Mutations in a nanobody designed against a Rhodococcus peptidyl-prolyl cis-trans isomerase

Target, peptidyl-prolyl cis-trans isomerase from Rhodococcus: MLSRKNLLRSVPLALAAVTALTLTGCGSDSASDESTPDASLSAGDLNVQFNGDEPPTLTLPADKPDLAETKITVVAKGDGATVGPNDQVTLEYQGTSWDTGEIFDQSYGRAPATFAPSQVIPGFAQALVGQQVGSKVLAEIPPKDAYGPAGSGSELAGQTLVFLVDIKSVN

Starting nanobody (numbered sequentially along the chain): QVQLVESGGGLVRTGGSLRLSCAASGSTFRVLEAKWYRQAPGLQREWIATISRRGNAKYASSVEGRFTGSRENEETVYLYLNNLEPEDTAVYYCEVKFPLYRYSYWGQGTQVTVSS

Computed backbone of the complex, before any changes:
Amino acid sequence: MLSRKNLLRSVPLALAAVTALTLTGCGSDSASDESTPDASLSAGDLNVQFNGDEPPTLTLPADKPDLAETKITVVAKGDGATVGPNDQVTLEYQGTSWDTGEIFDQSYGRAPATFAPSQVIPGFAQALVGQQVGSKVLAEIPPKDAYGPAGSGSELAGQTLVFLVDIKSVN
Amino acid sequence: QVQLVESGGGLVRTGGSLRLSCAASGSTFRVLEAKWYRQAPGLQREWIATISRRGNAKYASSVEGRFTGSRENEETVYLYLNNLEPEDTAVYYCEVKFPLYRYSYWGQGTQVTVSS
Repeated sequence: MLSRKNLLRSVPLALAAVTALTLTGCGSDSASDESTPDASLSAGDLNVQFNGDEPPTLTLPADKPDLAETKITVVAKGDGATVGPNDQVTLEYQGTSWDTGEIFDQSYGRAPATFAPSQVIPGFAQALVGQQVGSKVLAEIPPKDAYGPAGSGSELAGQTLVFLVDIKSVN
Repeated sequence: QVQLVESGGGLVRTGGSLRLSCAASGSTFRVLEAKWYRQAPGLQREWIATISRRGNAKYASSVEGRFTGSRENEETVYLYLNNLEPEDTAVYYCEVKFPLYRYSYWGQGTQVTVSS
């Protein structure tokens, strides 16, 4: 469990605040040059930080939204091939329940996952189809697009799920 | 390809015990939720146990108190069959739901035969 000490080395990359200032000072806009490995998003109390091959960090607002539909936010846009519904997509993901605040599953610390969007829950498929390889995506998924309404036979039924997805390759 | 493998079935005497296992074969899959079913000759398939993501189990009344479901790790689920009776003779199946997948997967079954 002390592998978290390697994350403490990631804290010295907070020296990247200096790097970020350097990029701004150069006048170069790397945001126009496609994705970055350490993409982030802050929207009120919701905070997302992708950390390359290390697990992303996610802070969720205490107030769960009443989502009528799956909400997809592209945190960083990739420049690779576009994912189709039957392509074999290789990706990293982290799934968090908004209802419990708990990470219920992730690929980080194991191997990347590979499957077709047509094989997975509808809300997750929406985070993939039409995205380019290299994209980093936030998906907020209501029960109807995840494991179904409360009482429908899954432990995760009735829960709103949040996925962070890093699309690595197709085919 | 994900493959489910049930094992641990066999022939036992009345009052005996068996341990069934259900494991996914595949490089990255973990079991999100597992259910155990059985089917005796000439009968419909019967749900007997559900083992949740966190390892909690629920049982059908026909087996409660005699059967115990548990998880060893993220990839393996067990069903301990105790105080077996001839009426427990059946093919036992595991149904597994993997993370993200919209459909469940089924194993081919393992035969349990209880002799008097």

All structures and binding outcomes described here were predicted by computation, and none was measured.

1. The first candidate carried histidine in place of Arg30 and arginine in place of Leu32, both in CDR1. Arg30 had formed a salt bridge with target Asp105, and Leu32 had rested on target Tyr147 and Leu156. Predicted binding deteriorated, and the starting design remained the parent. No reliable pose emerged, so contacts could not explain the loss.

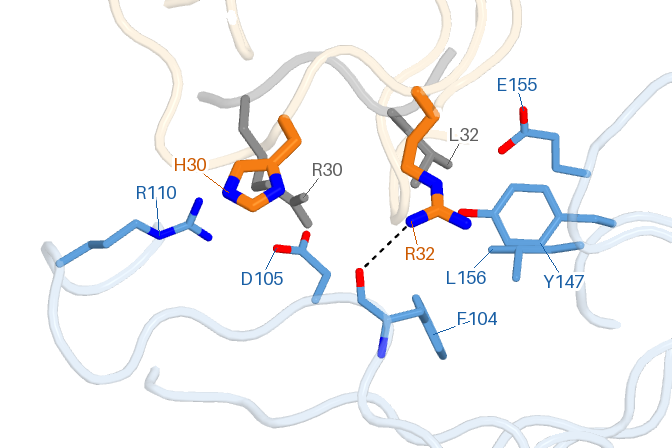
Histidine in place of Arg30 and arginine in place of Leu32 near target Asp105, Arg110, Tyr147 and Leu156, with old side chains gray, new ones orange and target residues blue. Throughout, dashed lines are the polar contacts of just the one model drawn; a bond that most other predictions lack is treated as absent in the text.

2. CDR3 received tyrosine in place of Pro99, which had touched target Asp105, and lysine in place of Arg102, which had contacted target Gln119 and Val120. Predicted affinity rose sharply, and this candidate became the parent. Tyr99 reached target Phe104 and Leu156 as well as Asp105. Lys102 kept the backbone hydrogen bond to target Gln119, added one to the Ser118 backbone and lay against Ile121. The ring plausibly buried more nonpolar surface, although either mutation could have contributed.

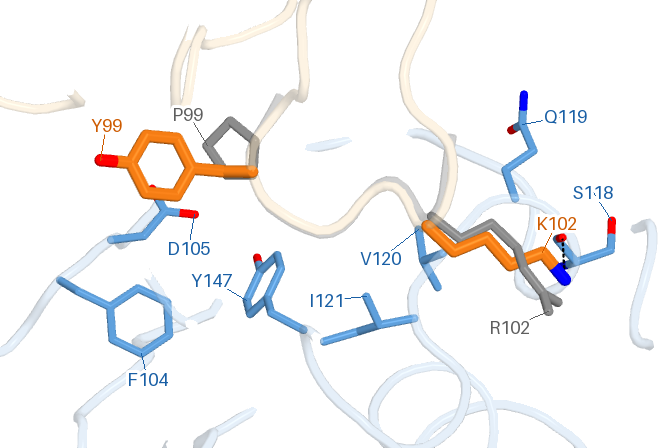
Tyrosine in place of Pro99 and lysine in place of Arg102, with target Phe104, Asp105, Ser118 and Gln119.

3. Tyrosine in place of Leu32, beside target Tyr147 and Leu156, accompanied leucine in place of Arg54, a CDR2 residue salt-bridged to target Glu102. The pair was expected to make binding neither stronger nor weaker and was not kept. Tyr32 preserved the packing and added hydrogen bonds to the target's Ser154 to Leu156 loop, while Leu54 met target Glu155. These gains may have offset the lost salt bridge.

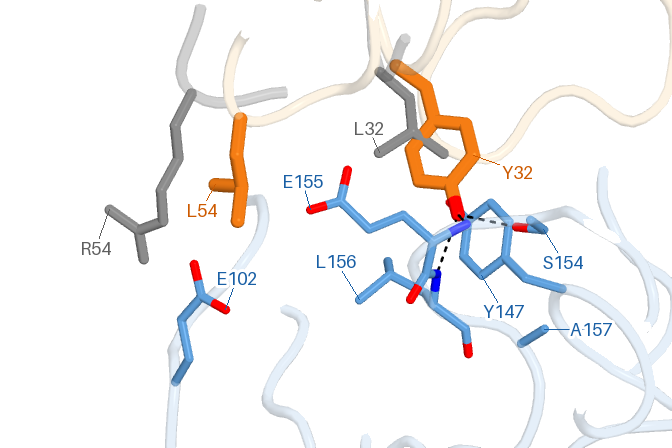
Tyrosine in place of Leu32 and leucine in place of Arg54, with target Glu102, Tyr147 and Glu155.

4. CDR1 received serine in place of Thr28 and isoleucine in place of Val31, neither of which had steadily contacted the target in the parent. The predicted consequence was improved binding, and both were carried forward. Ser28 hydrogen-bonded to the backbone of target Thr114, and binder Arg30 gained a hydrogen bond to target Tyr93. Ile31 made no lasting contact. The pair may have seated the loop more favorably.

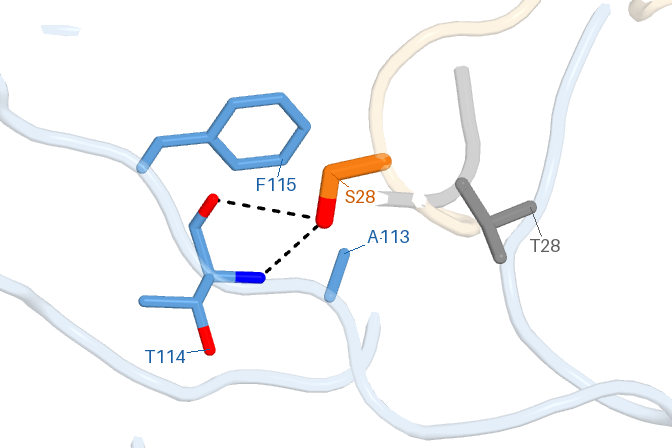
Serine in place of Thr28 near target Ala113, Thr114 and Phe115, with the old binder laid onto the new pose.

5. Isoleucine in place of Glu33 (CDR1) was combined with lysine in place of Tyr99. Glu33 had lain near the like-charged target Glu155, and Tyr99 against target Phe104 and Asp105. In modelled binding, this candidate was severely impaired, and the parent stood. Ile33 only grazed target Gly153, while Lys99 touched Asp105 but not Phe104. Losing the aromatic contact probably outweighed any relief of charge repulsion.

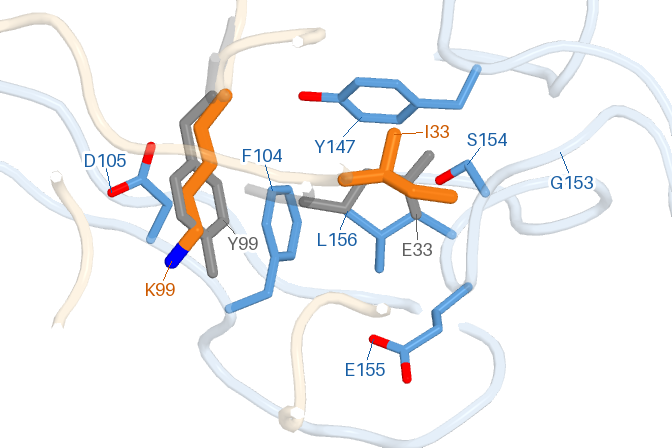
Isoleucine in place of Glu33 and lysine in place of Tyr99, with target Phe104, Asp105, Gly153 and Glu155.

6. This candidate had phenylalanine in place of Tyr99, on target Phe104 and Asp105, and histidine in place of Lys102, along target Ser118 to Ile121. Binding was predicted to deteriorate, and neither was kept. Phe99 retained both contacts, whereas His102 reached target Pro122 but lost the hydrogen bond to Ser118. That loss was a plausible cause, although the missing tyrosine hydroxyl could also have mattered.

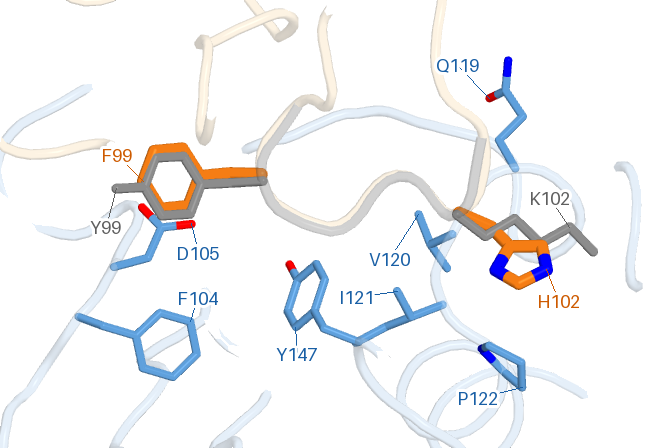
Phenylalanine in place of Tyr99 and histidine in place of Lys102, with target Phe104, Asp105, Gln119 and Pro122.

7. CDR3 received isoleucine in place of Leu100 and serine in place of Tyr101. Leu100 had nestled among target Tyr93, Phe115, Ile121, Phe124 and Phe163, and Tyr101 against target Phe115 and Gln119. Computed affinity stayed about level, and the parent was retained. Ile100 kept all four aromatic partners, while Ser101 made only glancing contacts. Binder Phe29 now met target Phe115 and Val120, perhaps compensating for the missing ring.

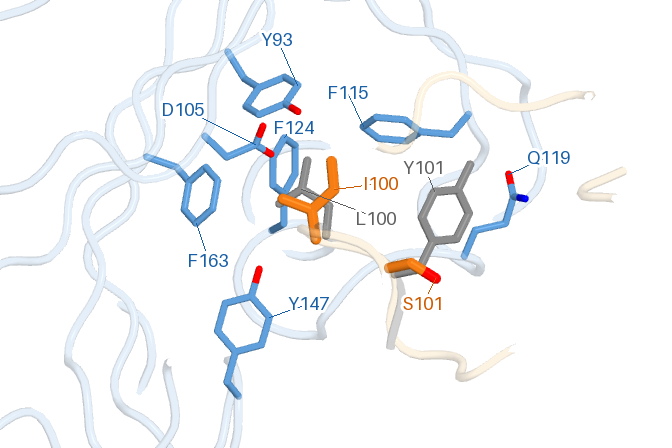
Isoleucine in place of Leu100 and serine in place of Tyr101, with target Tyr93, Phe115, Gln119 and Phe124.

8. CDR2 received arginine in place of Ser52, which had brushed target Glu155, and tyrosine in place of Arg53, which had contacted Glu155 and formed a salt bridge with target Glu102. There was reason to expect much weaker binding, and both were dropped. Arg52 lay against Glu155, but Tyr53 scarcely reached it and could not replace the salt bridge. A positive charge at the neighboring position was apparently no substitute for Arg53.

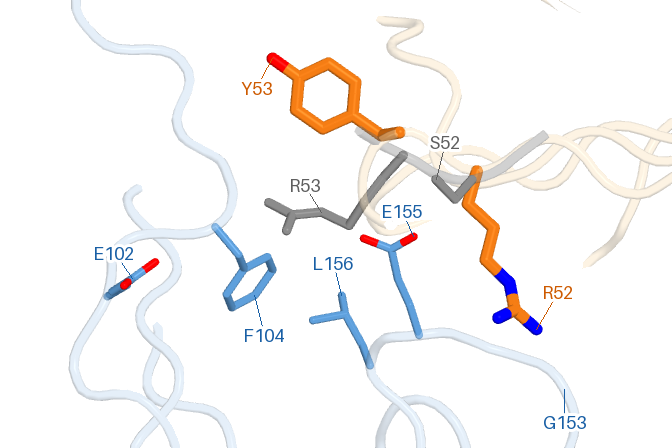
Arginine in place of Ser52 and tyrosine in place of Arg53, with target Glu102, Phe104 and Glu155.

9. Aspartate in place of Ser28, which had bonded to the target's Thr114 backbone, came with phenylalanine in place of Leu32, on target Tyr147 and Leu156. The predicted consequence was that binding held, and the parent stayed. Asp28 kept the hydrogen bond and touched target Ala113, while Phe32 kept the packing and added target Glu155. Both seemed to fill the roles of the residues they replaced.

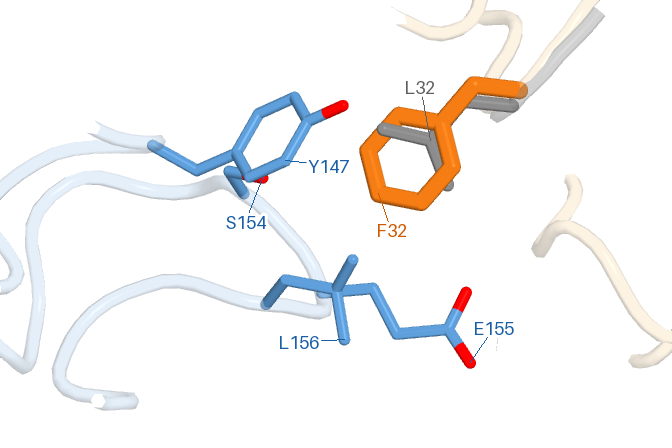
Phenylalanine in place of Leu32, with target Tyr147, Glu155 and Leu156.

10. Valine in place of Leu32, on target Tyr147 and Leu156, was paired with aspartate in place of Tyr99, on target Phe104 and Asp105. In predicted binding, the candidate was greatly impaired, and it was discarded. Val32 had no stable contact, and Asp99 lost Phe104 while placing a negative charge beside Asp105. Binder Arg53 also lost its salt bridge to target Glu102. Shorter reach and repulsion probably both contributed.

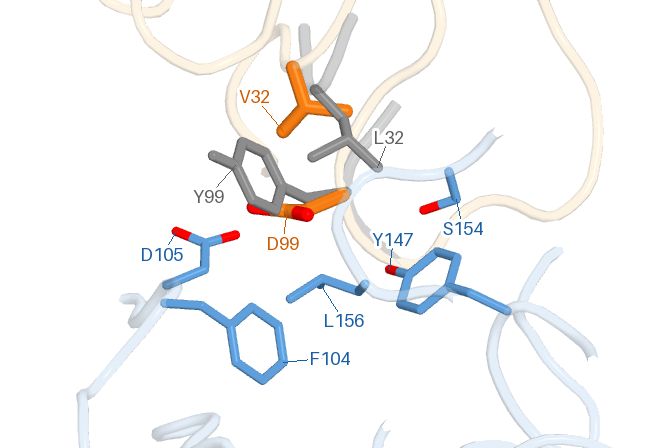
Valine in place of Leu32 and aspartate in place of Tyr99, with target Phe104, Asp105, Tyr147 and Leu156.

11. Phenylalanine in place of Ser27, a CDR1 residue without steady contacts, accompanied tyrosine in place of Arg53, the partner of target Glu102 and Glu155. Modelled binding deteriorated, and the parent was kept. Phe27 found no lasting partner, and Tyr53 lay against target Phe104, Glu155 and Leu156. This packing apparently did not repay the lost salt bridge, although binder Ser28 also lost its bond to target Thr114.

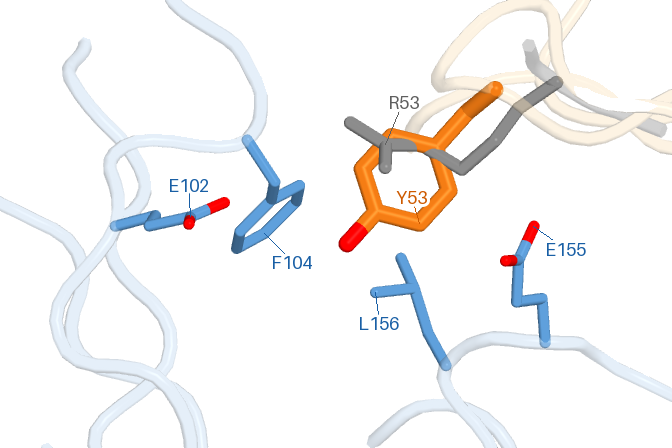
Tyrosine in place of Arg53, with target Glu102, Phe104, Glu155 and Leu156.

12. This candidate had serine in place of Glu33, near target Glu155, and tryptophan in place of Arg53, which had bridged to target Glu102. Predicted affinity fell relative to the parent, which was retained. Ser33 only skimmed Glu155, while Trp53 kept the backbone hydrogen bond to that residue and leaned on target Phe104. The result again suggested that a ring could not replace the charge pairing.

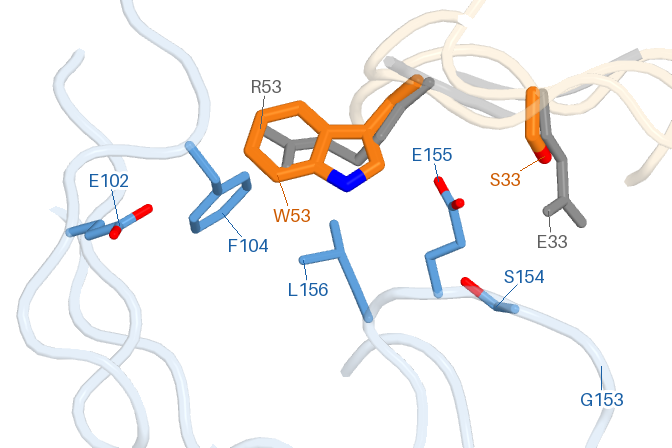
Serine in place of Glu33 and tryptophan in place of Arg53, with target Glu102, Phe104 and Glu155.

13. Serine in place of Arg30 was combined with valine in place of Leu100. Arg30 had bonded to target Tyr93 and Asp105 beside the like-charged Arg110, and Leu100 had occupied the target's aromatic pocket. Binding was expected to be neither stronger nor weaker, and the parent stood. Ser30 hydrogen-bonded to Asp105, and Val100 kept the aromatic contacts. Relief of repulsion from Arg110 may have balanced the lost salt bridge to Asp105.

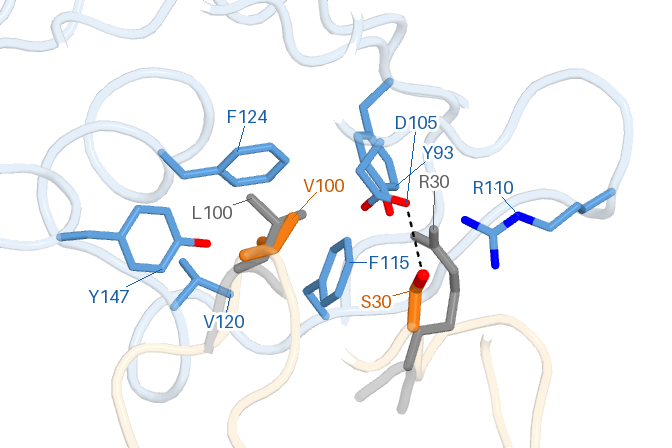
Serine in place of Arg30 and valine in place of Leu100, with target Tyr93, Asp105, Arg110 and Phe115.

14. Valine in place of Ser52, at the edge of target Glu155, came with proline in place of Tyr99, on target Phe104 and Asp105. The computed consequence was far worse binding, and neither was adopted. Val52 rested on Glu155, while Pro99 touched only Asp105. Hydrogen bonds from CDR1 to target Thr114 and Tyr93 also disappeared. Because binder Lys102 was still present, the result suggested that tyrosine had supplied much of the gain in candidate 2.

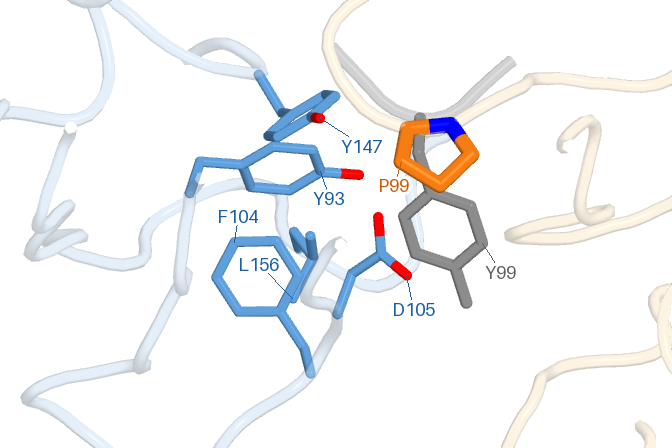
Proline in place of Tyr99, with target Tyr93, Phe104 and Asp105.

15. Serine in place of Glu33, near target Glu155, accompanied phenylalanine in place of Tyr101, on target Phe115 and Gln119. In predicted binding, the candidate was essentially unchanged, and it was not kept. Ser33 made little contact, while Phe101 retained both partners and added target Val120. Neither the hydroxyl nor the repulsion seemed important, which pointed to the loss of Arg53 as the cause in candidate 12.

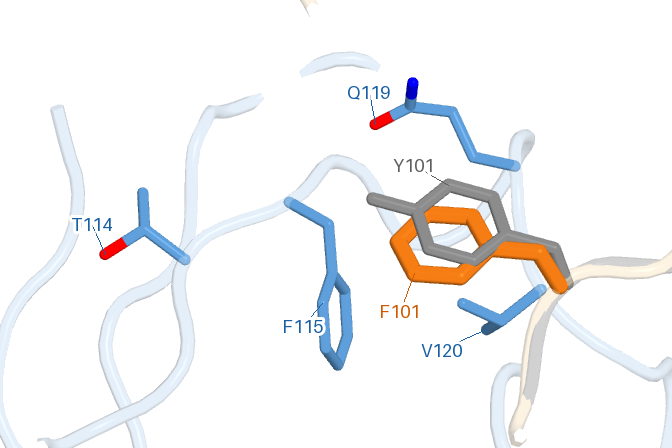
Phenylalanine in place of Tyr101, with target Phe115, Gln119 and Val120.

16. This candidate had serine in place of Arg53, the partner of target Glu102, and arginine in place of Leu100, in the target's aromatic pocket. Binding was predicted to deteriorate steeply, and the parent remained. Ser53 hydrogen-bonded to target Glu155 but lacked the salt bridge. Arg100 kept the backbone hydrogen bonds and bonded to target Tyr93, yet lost packing against Ile121 and Phe163. A charge in this nonpolar pocket probably compounded the loss at position 53.

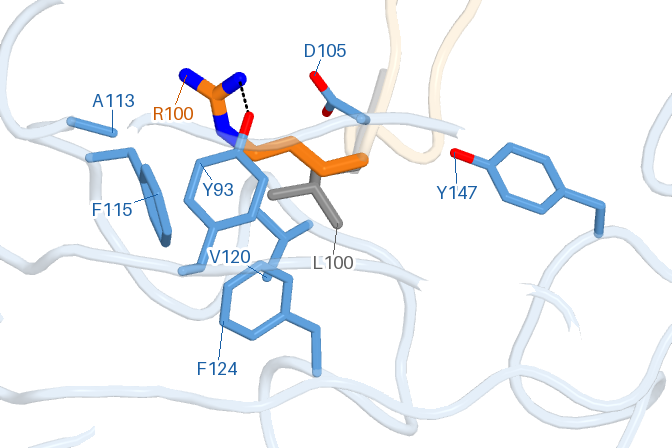
Arginine in place of Leu100, with target Tyr93, Phe115, Phe124 and Tyr147.

17. Valine in place of Phe29 (CDR1), which had no steady contact, was paired with serine in place of Lys97 (CDR3), which had grazed target Ser154. There was reason to expect stronger binding, and both were adopted. Neither new residue engaged the target steadily. Elsewhere, binder Ser27 bonded to the target's Thr114 backbone, Ser28 met target Ala113, and Arg53 met target Leu156. Direct contacts did not explain the gain, though smaller side chains may have let the loops settle closer.

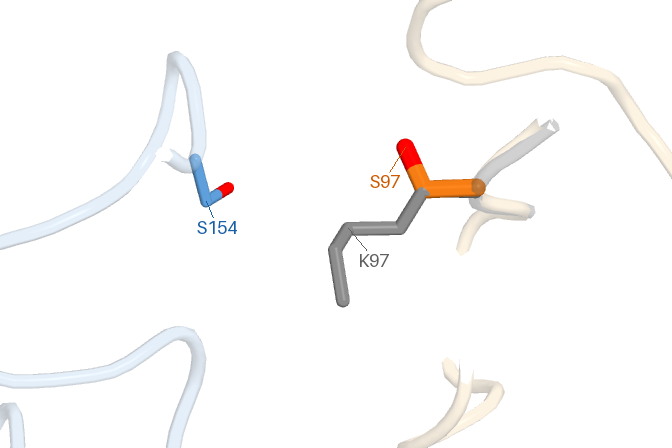
Serine in place of Lys97, with target Ser154.

Candidate 17 was the best design overall, with a confidently modelled interface and far better predicted binding than the start. It combined Ser28, Val29, Ile31, Ser97, Tyr99 and Lys102, from candidates 2, 4 and 17.

Final nanobody: QVQLVESGGGLVRTGGSLRLSCAASGSSVRILEAKWYRQAPGLQREWIATISRRGNAKYASSVEGRFTGSRENEETVYLYLNNLEPEDTAVYYCEVSFYLYKYSYWGQGTQVTVSS

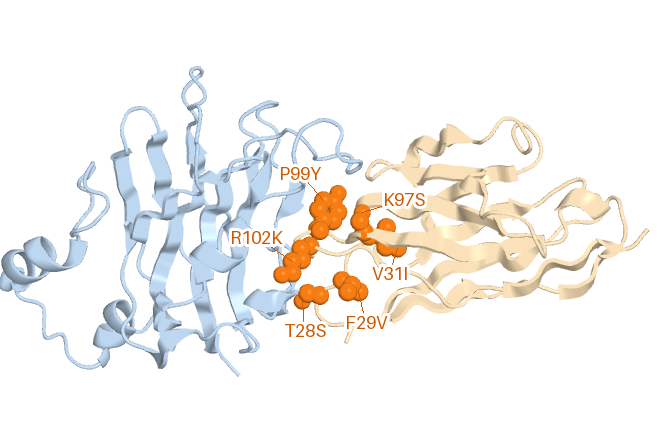
The whole final complex, with the target pale blue, the binder pale orange and side chains that differ from the start as orange spheres.

The predictions favored an interface centered on CDR3, although mutations always came in pairs and individual preferences remain inferences. Position 99 called for an aromatic ring against target Phe104, with tyrosine in the best designs. Position 100 suited leucine, isoleucine or valine among target Tyr93, Phe115, Phe124 and Phe163, with backbone hydrogen bonds to target Ile121 and Tyr147. Lysine at binder position 102 reached the target's Ser118 backbone. Outside CDR3, the predictions favored arginine at 53 to pair with target Glu102, leucine or an aromatic residue at 32 against target Tyr147 and Leu156, and small polar residues at 27 and 28 beside target Thr114. Positions 30, 33, 54 and 101 each tolerated some change.

The predictions argued against proline or a charged residue at 99, arginine at 100, and aromatic residues or serine at 53. Less clearly, they disfavored arginine or valine at 32 and histidine at 30 or 102. Additional contacts alone did not ensure a predicted gain, particularly when they came at the expense of the Arg53 salt bridge.